The target was an acetyltransferase from Vibrionaceae.

Target sequence: MNFTITTSNLILRDFTPSDVKHYVYQCQDPKYQRYYNEEDCSIEKSTLLANMFIEQALESPRTQYHLAIQCKFSGHYLGLAALRLEPKNQASIGCGLARNRQGKGVAEEAMLALVNYGFNQLDVKRVYAETLSSNKAAIRLCKRVGMSIDCERTNDRFFKDKWWTTTVLHMTR

Starting minibinder sequence: SMFMNGPGFGSKDGKFSKKEREFLRIAMPKLRPLRKSLEEAGLSEDEVFDKSEEFASEATKAFRESQ

Predicted structure:
Amino acid sequence: MNFTITTSNLILRDFTPSDVKHYVYQCQDPKYQRYYNEEDCSIEKSTLLANMFIEQALESPRTQYHLAIQCKFSGHYLGLAALRLEPKNQASIGCGLARNRQGKGVAEEAMLALVNYGFNQLDVKRVYAETLSSNKAAIRLCKRVGMSIDCERTNDRFFKDKWWTTTVLHMTR
Amino acid sequence: SMFMNGPGFGSKDGKFSKKEREFLRIAMPKLRPLRKSLEEAGLSEDEVFDKSEEFASEATKAFRESQ
């Protein structure tokens, strides 16, 4: 039926059709778009991706965990937490919160839960996260989750008429 | 608000799986003109969204079934 991870304040669960509009709206937030290629934030692409998240939950074996973050008490959609399996027992992780839905510690609680699930249930040995080096809040979040800087890739991506550096953070168990 | 590692952002080689990239390559050229034509026909934002979601839902299911 539906995959869930329950925490103190959150339910991480599979996307449903009712989540699609919330994800699209999240991607339209100018603060969200600050750190992404404009094409990656389009209504068309976010609509298609949200529907792929629903279909990925049906795959066997499952490798893509794009989960809706839901407030356990209000039921509101708060954002996306993602874990994506890769070869060699590693996974990439990510998190993005909806506009005006950021309670203190939401992203940290969601990422910790998903990282622990990866290590404990999915035989993951290494998790890593990538973010633009200018996104200091994301870097601090990753460090609070227990990650450390692995490397930086200078002039890694080009968009908004400039080159961006990427910071890679990781942790192993 | 804090955002990191959303879909479309990730490692140097991108975070989309091979299947995701293939699906987007097939579906984006169809959904964009559909949305544009619906907007030009005067449909409301809610109506355009509903039709877009209907297309996307059917397209993702068809893609999964073709795999």

All structures and binding effects here are computational predictions, not experimental measurements.

## Mutant 1: F23I

F23, in the binder's first helix, rested on target L48 and M52. F23I was predicted to be harmless, and the starting design remained the baseline. Isoleucine reached only M52, so a smaller hydrophobic group apparently sufficed.

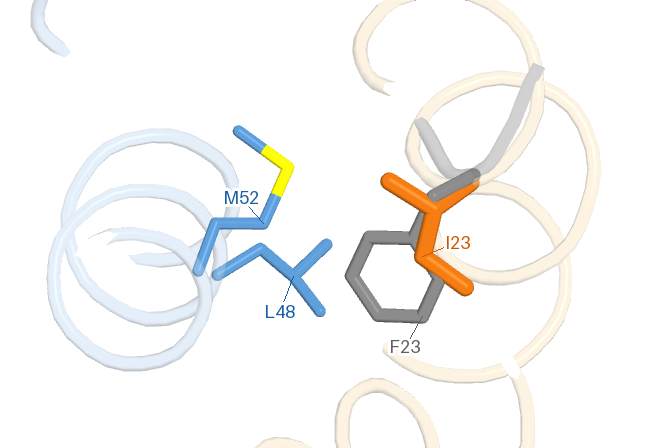
F23I beside target L48 and M52, with the old side chain gray, the new one orange and target residues blue. These views use one predicted model apiece and draw its polar contacts as dashes; the text goes by what most predictions agree on, which may be fewer bonds.

## Mutant 2: R35N/F49R

Binder R35 lay against target I43 and formed a salt bridge with E44, while F49, in the second helix, covered target V20 and K21. The calculation disfavored R35N/F49R. N35 hydrogen-bonded to E44, but R49 only grazed K21. Lost hydrophobic cover, the lost salt bridge or both could have been responsible.

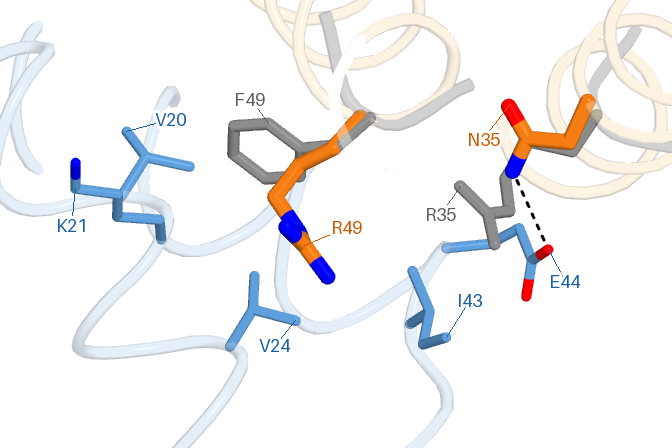
R35N/F49R with target V20, K21, V24, I43 and E44.

## Mutant 3: F9M/F49K

F9, on the binder's strand, touched target Y36, E130, T131, L132 and R157, and F49 sat on target V20 and K21. F9M/F49K was expected to hurt badly. M9 kept only Y36, and K49 made no steady contact. Losing both aromatic rings probably cost too much packing, though their shares could not be separated.

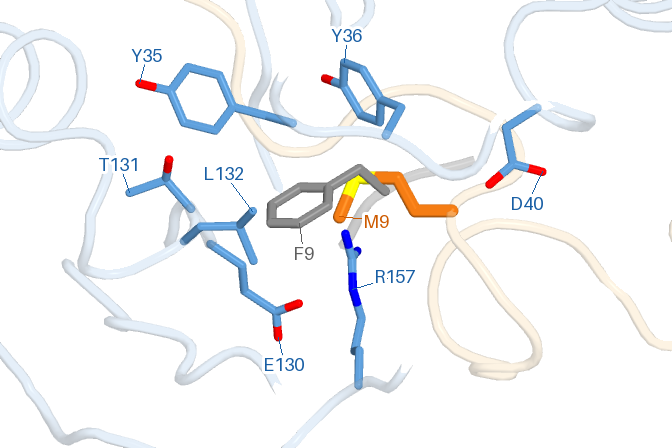
F9M with nearby target residues, including Y36, E130, T131, L132 and R157.

## Mutant 4: E53K

In the second helix, binder E53 touched target V20 and hydrogen-bonded to N51. E53K was predicted to be harmful. Lysine still reached V20 but lost the bond, suggesting that N51 needed an acceptor here, which lysine's side chain lacks.

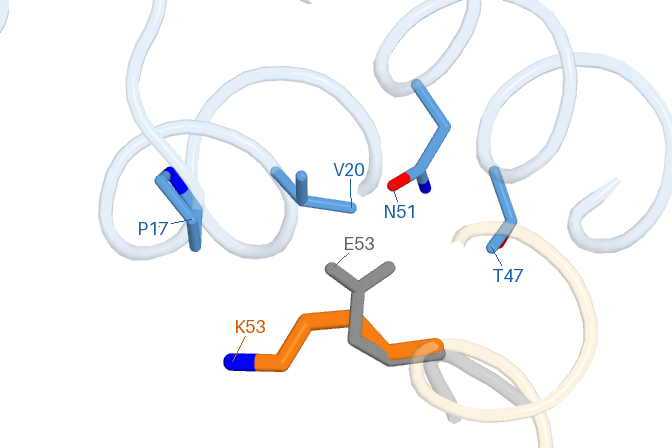
E53K with target P17, V20, T47 and N51.

## Mutant 5: M28I

Binder M28, in the first helix, contacted target E44, K45 and L48. M28I was favored by the calculation and became the baseline. Isoleucine kept K45 and L48; elsewhere, binder K15 gained contact with target R84 and a salt bridge to E130. A less flexible side chain may have fitted better, but the local contacts did not explain the gain.

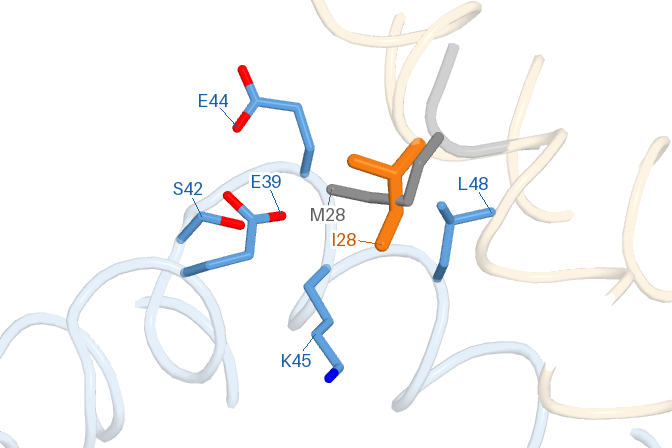
M28I with target E44, K45, L48 and their neighbors.

## Mutant 6: N5T

In the new baseline, binder loop residue N5 lay against target E130, with a hydrogen bond between their backbones. N5T was expected to make little difference and was not kept. Threonine also bonded to the E130 backbone, plausibly an even trade.

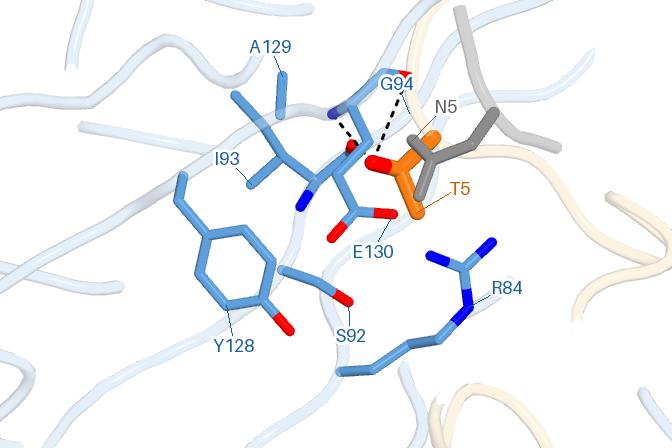
N5T with target E130 and surrounding residues.

## Mutant 7: M4F

Binder loop residue M4 nestled against target G94, M111 and C142, its backbone bonded to Y36. The calculation neither favored nor disfavored M4F, so the baseline stood. The ring exchanged M111 for C95, A129, T131, A138 and L141. This pocket evidently had room for phenylalanine, although the wider contact brought no predicted gain.

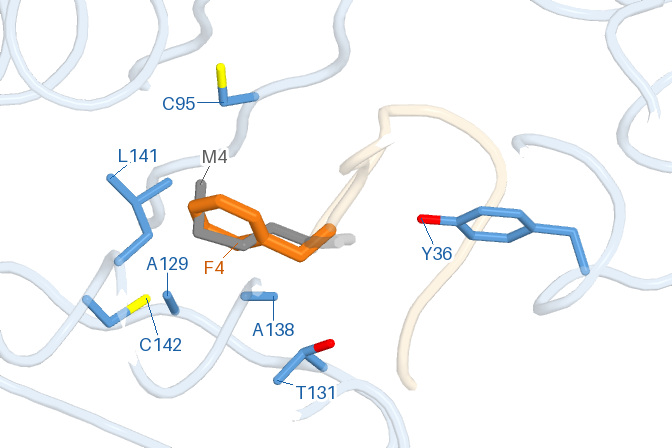
M4F with target Y36, C95, A129, T131, A138, L141 and C142.

## Mutant 8: M4K/P7Q

Binder M4 occupied that same pocket, and P7, on the strand, touched target F53 and H66. M4K/P7Q was predicted to be helpful and became the baseline, with M28I retained.

The pose shifted. K4 merely brushed target K31 and L97, while binder F9 took over the pocket. Binder G6 formed backbone hydrogen bonds with target Y32 and L97, and Q7 with L97. Lysine is poorly suited to burial, and replacing proline frees a backbone NH, so the pair may have encouraged this rearrangement. Neither edit was tested alone.

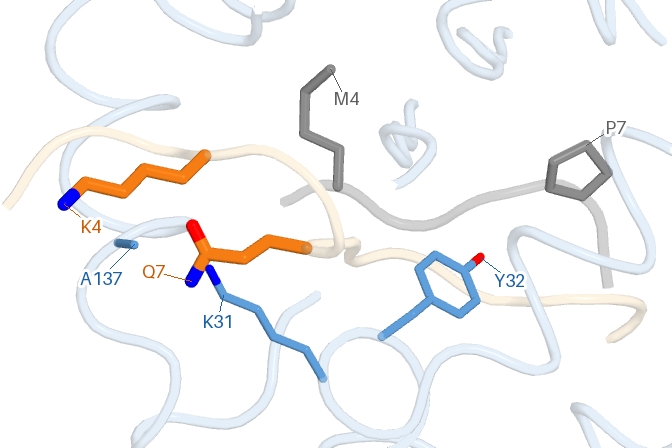
M4K/P7Q with target K31, Y32 and A137, the old binder laid onto the new pose.

## Mutant 9: M2Q

Near the binder's N-terminus, M2 skimmed target G105 and A137. The prediction for M2Q was neutral, and the edit was dropped. Glutamine was equally loose beside target K104 and A137, suggesting that this position contributed little.

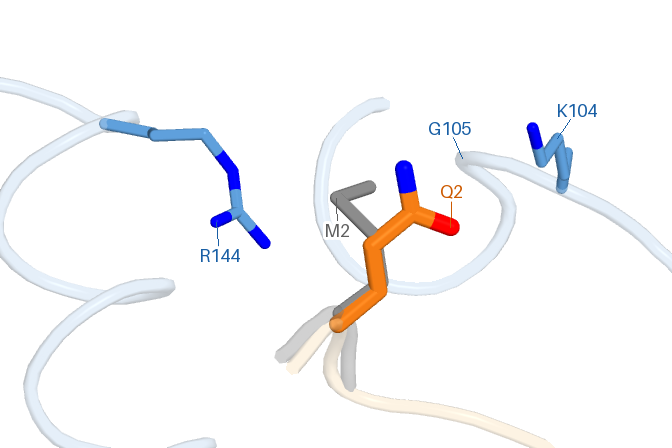
M2Q with target K104, G105 and R144.

## Mutant 10: K15W

Binder loop residue K15 lay along target R84, S92 and Y128, hydrogen-bonded to Y128 and, through its backbone, Q64, and formed a salt bridge with E130. K15W was disfavored by the calculation. Tryptophan touched only R84 and G94, the pose shifted, and binder G6 lost its backbone bonds. A bulky, uncharged ring apparently could not replace lysine's polar links.

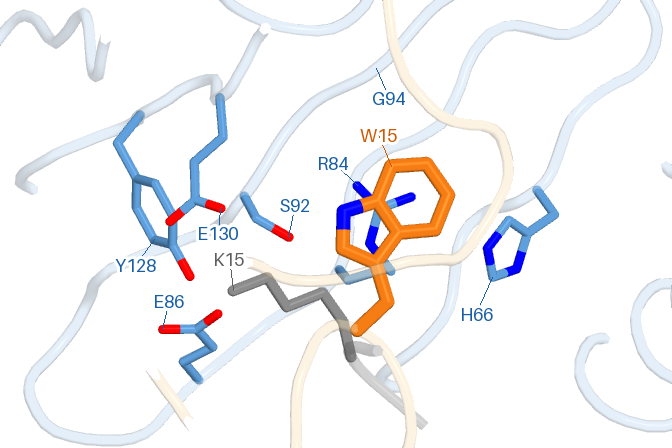
K15W with target R84, S92, G94, Y128, E130 and their neighbors.

## Mutant 11: L24M/E53T

L24, in the binder's first helix, lightly touched target L48, L49 and M52, while E53 met target V20 and bonded to N51. L24M/E53T was predicted to be very harmful. Neither new residue held a steady contact. The lost N51 bond echoed E53K and was a likely factor, but L24M may also have contributed.

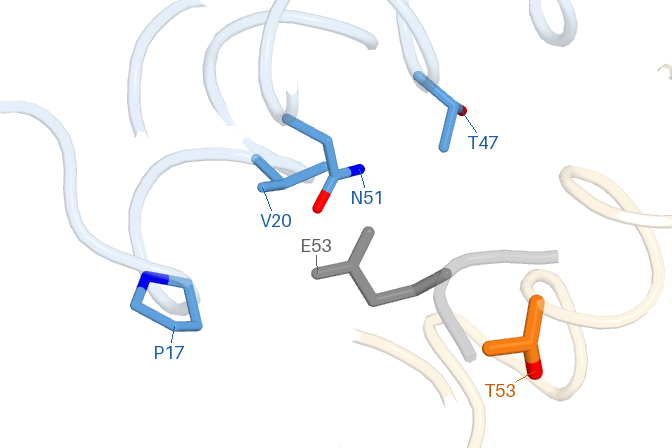
E53T with target P17, V20, T47 and N51.

## Mutant 12: R32K/K61R

Binder R32, in the first helix, formed salt bridges with target E39 and E44; K61, in the second, leaned on target E55. R32K/K61R was expected neither to help nor to hurt and was set aside. K32 still touched E44 without either bridge, and R61 stayed on E55. Those bridges seemed dispensable, at least with the positive charge preserved.

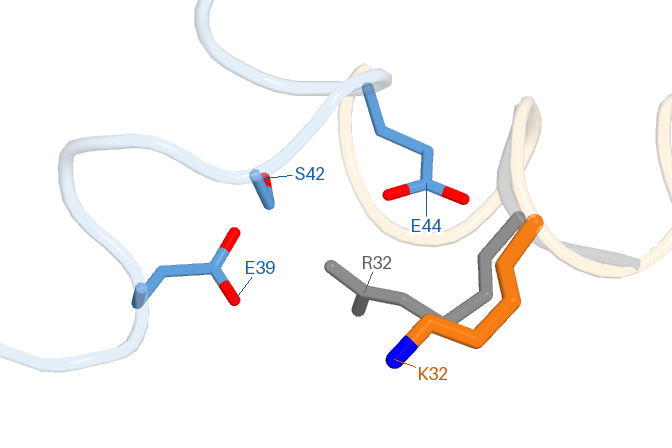
R32K with target E39, S42 and E44.

## Mutant 13: S11Q/T60F

The backbone of binder loop residue S11 bonded to target R84, and T60, in the second helix, rested on target N51 and M52. The calculation expected S11Q/T60F to hurt. Q11 instead met target Y32 and Y36, and F60 traded N51 for E55. Binder G10 and K12 also changed hydrogen-bond partners, so a disturbed loop was one possible cause, though the phenylalanine could have been another.

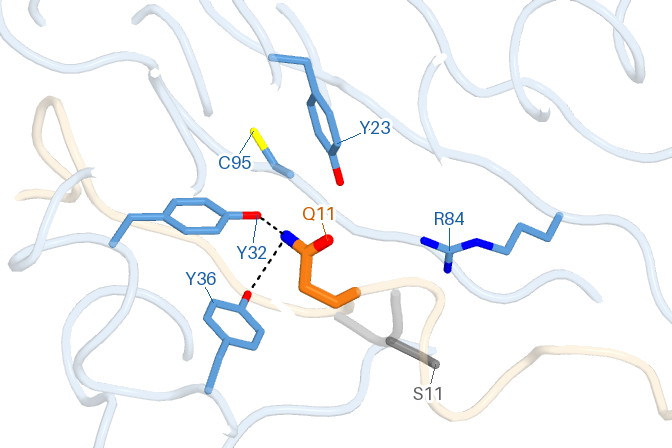
S11Q with target Y23, Y32, Y36, R84 and C95.

## Mutant 14: G6V

On the binder's strand, G6 made backbone hydrogen bonds with target Y32 and L97. G6V was predicted to be harmless but was not adopted. Valine gave up those bonds and settled on target A137 and L141, while binder F3 lost contacts and Q7 gained target Y32 and Q102. The segment seemed to find a comparable arrangement.

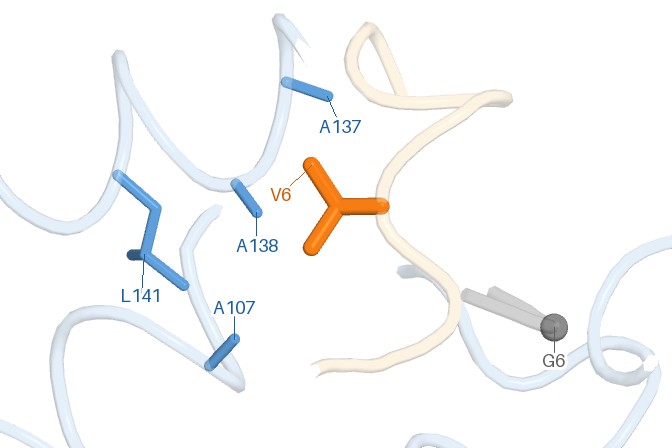
G6V with target A107, A137, A138 and L141, the old binder laid onto the new pose.

## Mutant 15: M2H/E53D

Binder M2 had only a glancing contact with target G105 and A137, whereas E53 touched target V20 and bonded to N51. M2H/E53D left the predicted binding about the same, and the baseline held. H2 remained peripheral. Unlike lysine or threonine, aspartate preserved both contacts at position 53, supporting the idea that a carboxylate suited N51.

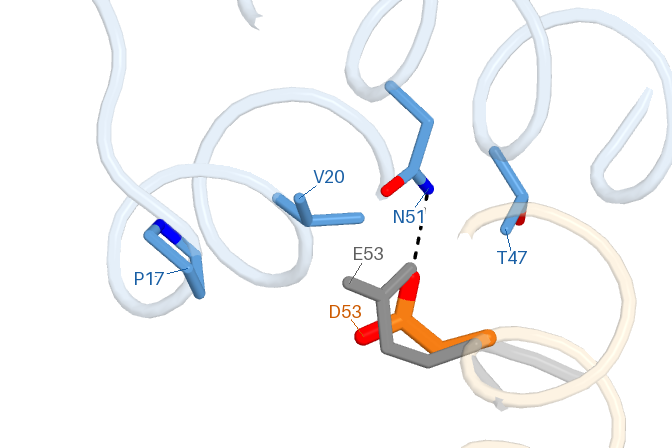
E53D with target P17, V20, T47 and N51.

## Mutant 16: L31I/K61R

L31, in the binder's first helix, sat against target E44 and L48, and K61 against target E55. The calculation showed no real preference for L31I/K61R, which was not carried forward. Both conservative replacements kept their partners. Binder R35 lost its salt bridge to E44, hinting that F49R had been the costlier edit in mutant 2.

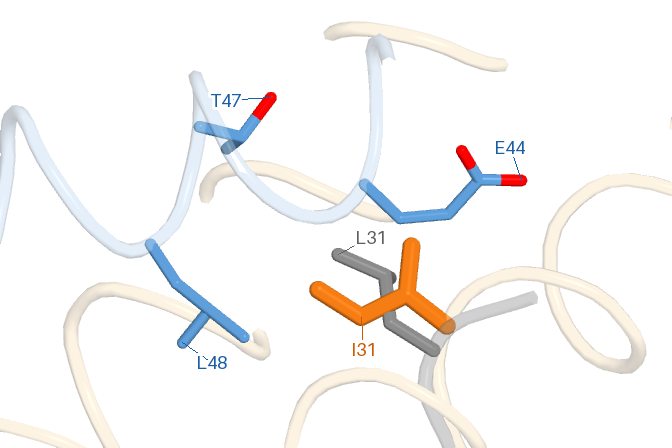
L31I with target E44, T47 and L48.

## Mutant 17: A27P/R64H

Binder A27, within the first helix, touched target L48. R64, late in the second, contacted target L58 and formed a salt bridge with E55. A27P/R64H was strongly disfavored by the calculation. No reliable bound arrangement emerged, so new contacts could not be read. Proline may have disrupted the helix, and histidine lacks arginine's reach and dependable charge, but neither explanation was isolated.

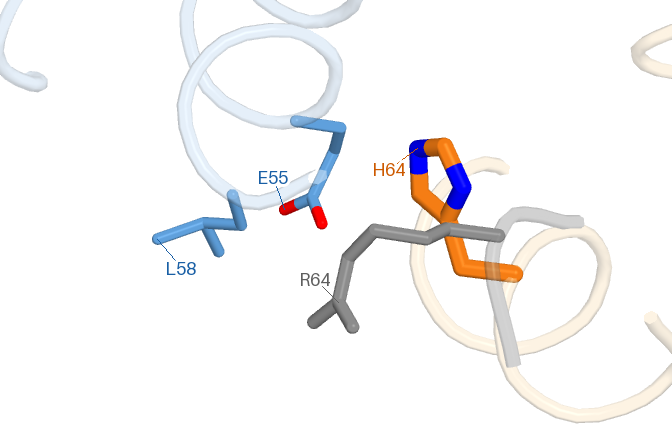
R64H with target E55 and L58, the mutant laid onto the earlier design's pose.

## Mutant 18: S57T

S57, in the binder's second helix, just reached target N51. S57T was expected to have little effect and was not retained. Threonine hydrogen-bonded to N51 while binder A56 lost contact with target T47, changes that may have offset each other.

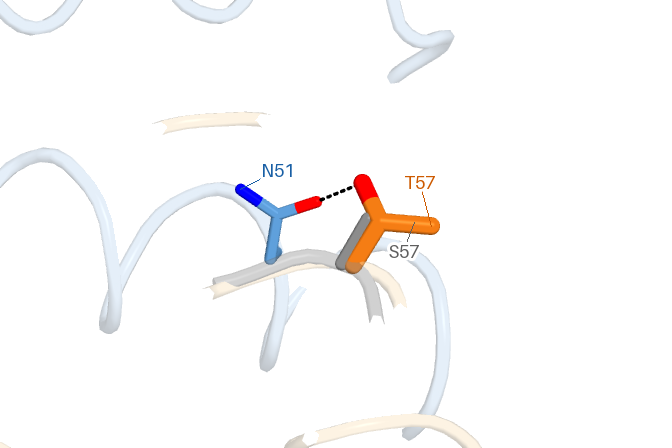
S57T with target N51.

## Final design

The best design was mutant 8, carrying M4K/P7Q/M28I. The calculation strongly favored it over the start and modelled its interface confidently.

Final sequence: SMFKNGQGFGSKDGKFSKKEREFLRIAIPKLRPLRKSLEEAGLSEDEVFDKSEEFASEATKAFRESQ

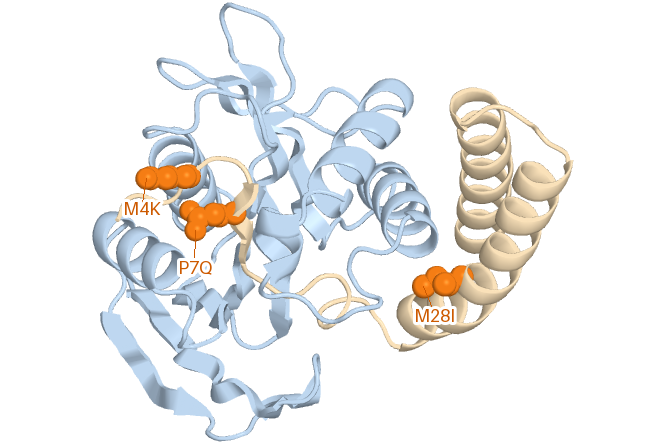
The final complex, with the target pale blue, the binder pale orange and side chains that differ from the start as orange spheres.

## What the predictions favored

The predictions favored an extended binder segment joined to two helices. In that segment, F9 filled the target pocket around G94, C95, A129 and C142, F3 covered target L97, A137 and L141, and G6 and Q7 supplied backbone bonds. This region could rearrange, and position 2 tolerated polar replacements. Position 15 preferred lysine to tryptophan, with its charge reaching target E130.

On the helices, the favored design placed hydrophobic side chains at 23, 27, 28 and 31 around target L48 and M52, with isoleucine preferred to methionine at 28. It kept phenylalanine at 49 over target V20 and K21, and an acidic residue at 53 for target N51. Basic residues faced target E44 and E55, although individual salt bridges to E44 appeared expendable.

The calculations argued against lysine at 53 and a bulky aromatic at 15. With less certainty, because these edits came in pairs, they also argued against basic residues at 49, methionine at 9, threonine at 53, enlarging 11 and 60 together, and proline within the first helix.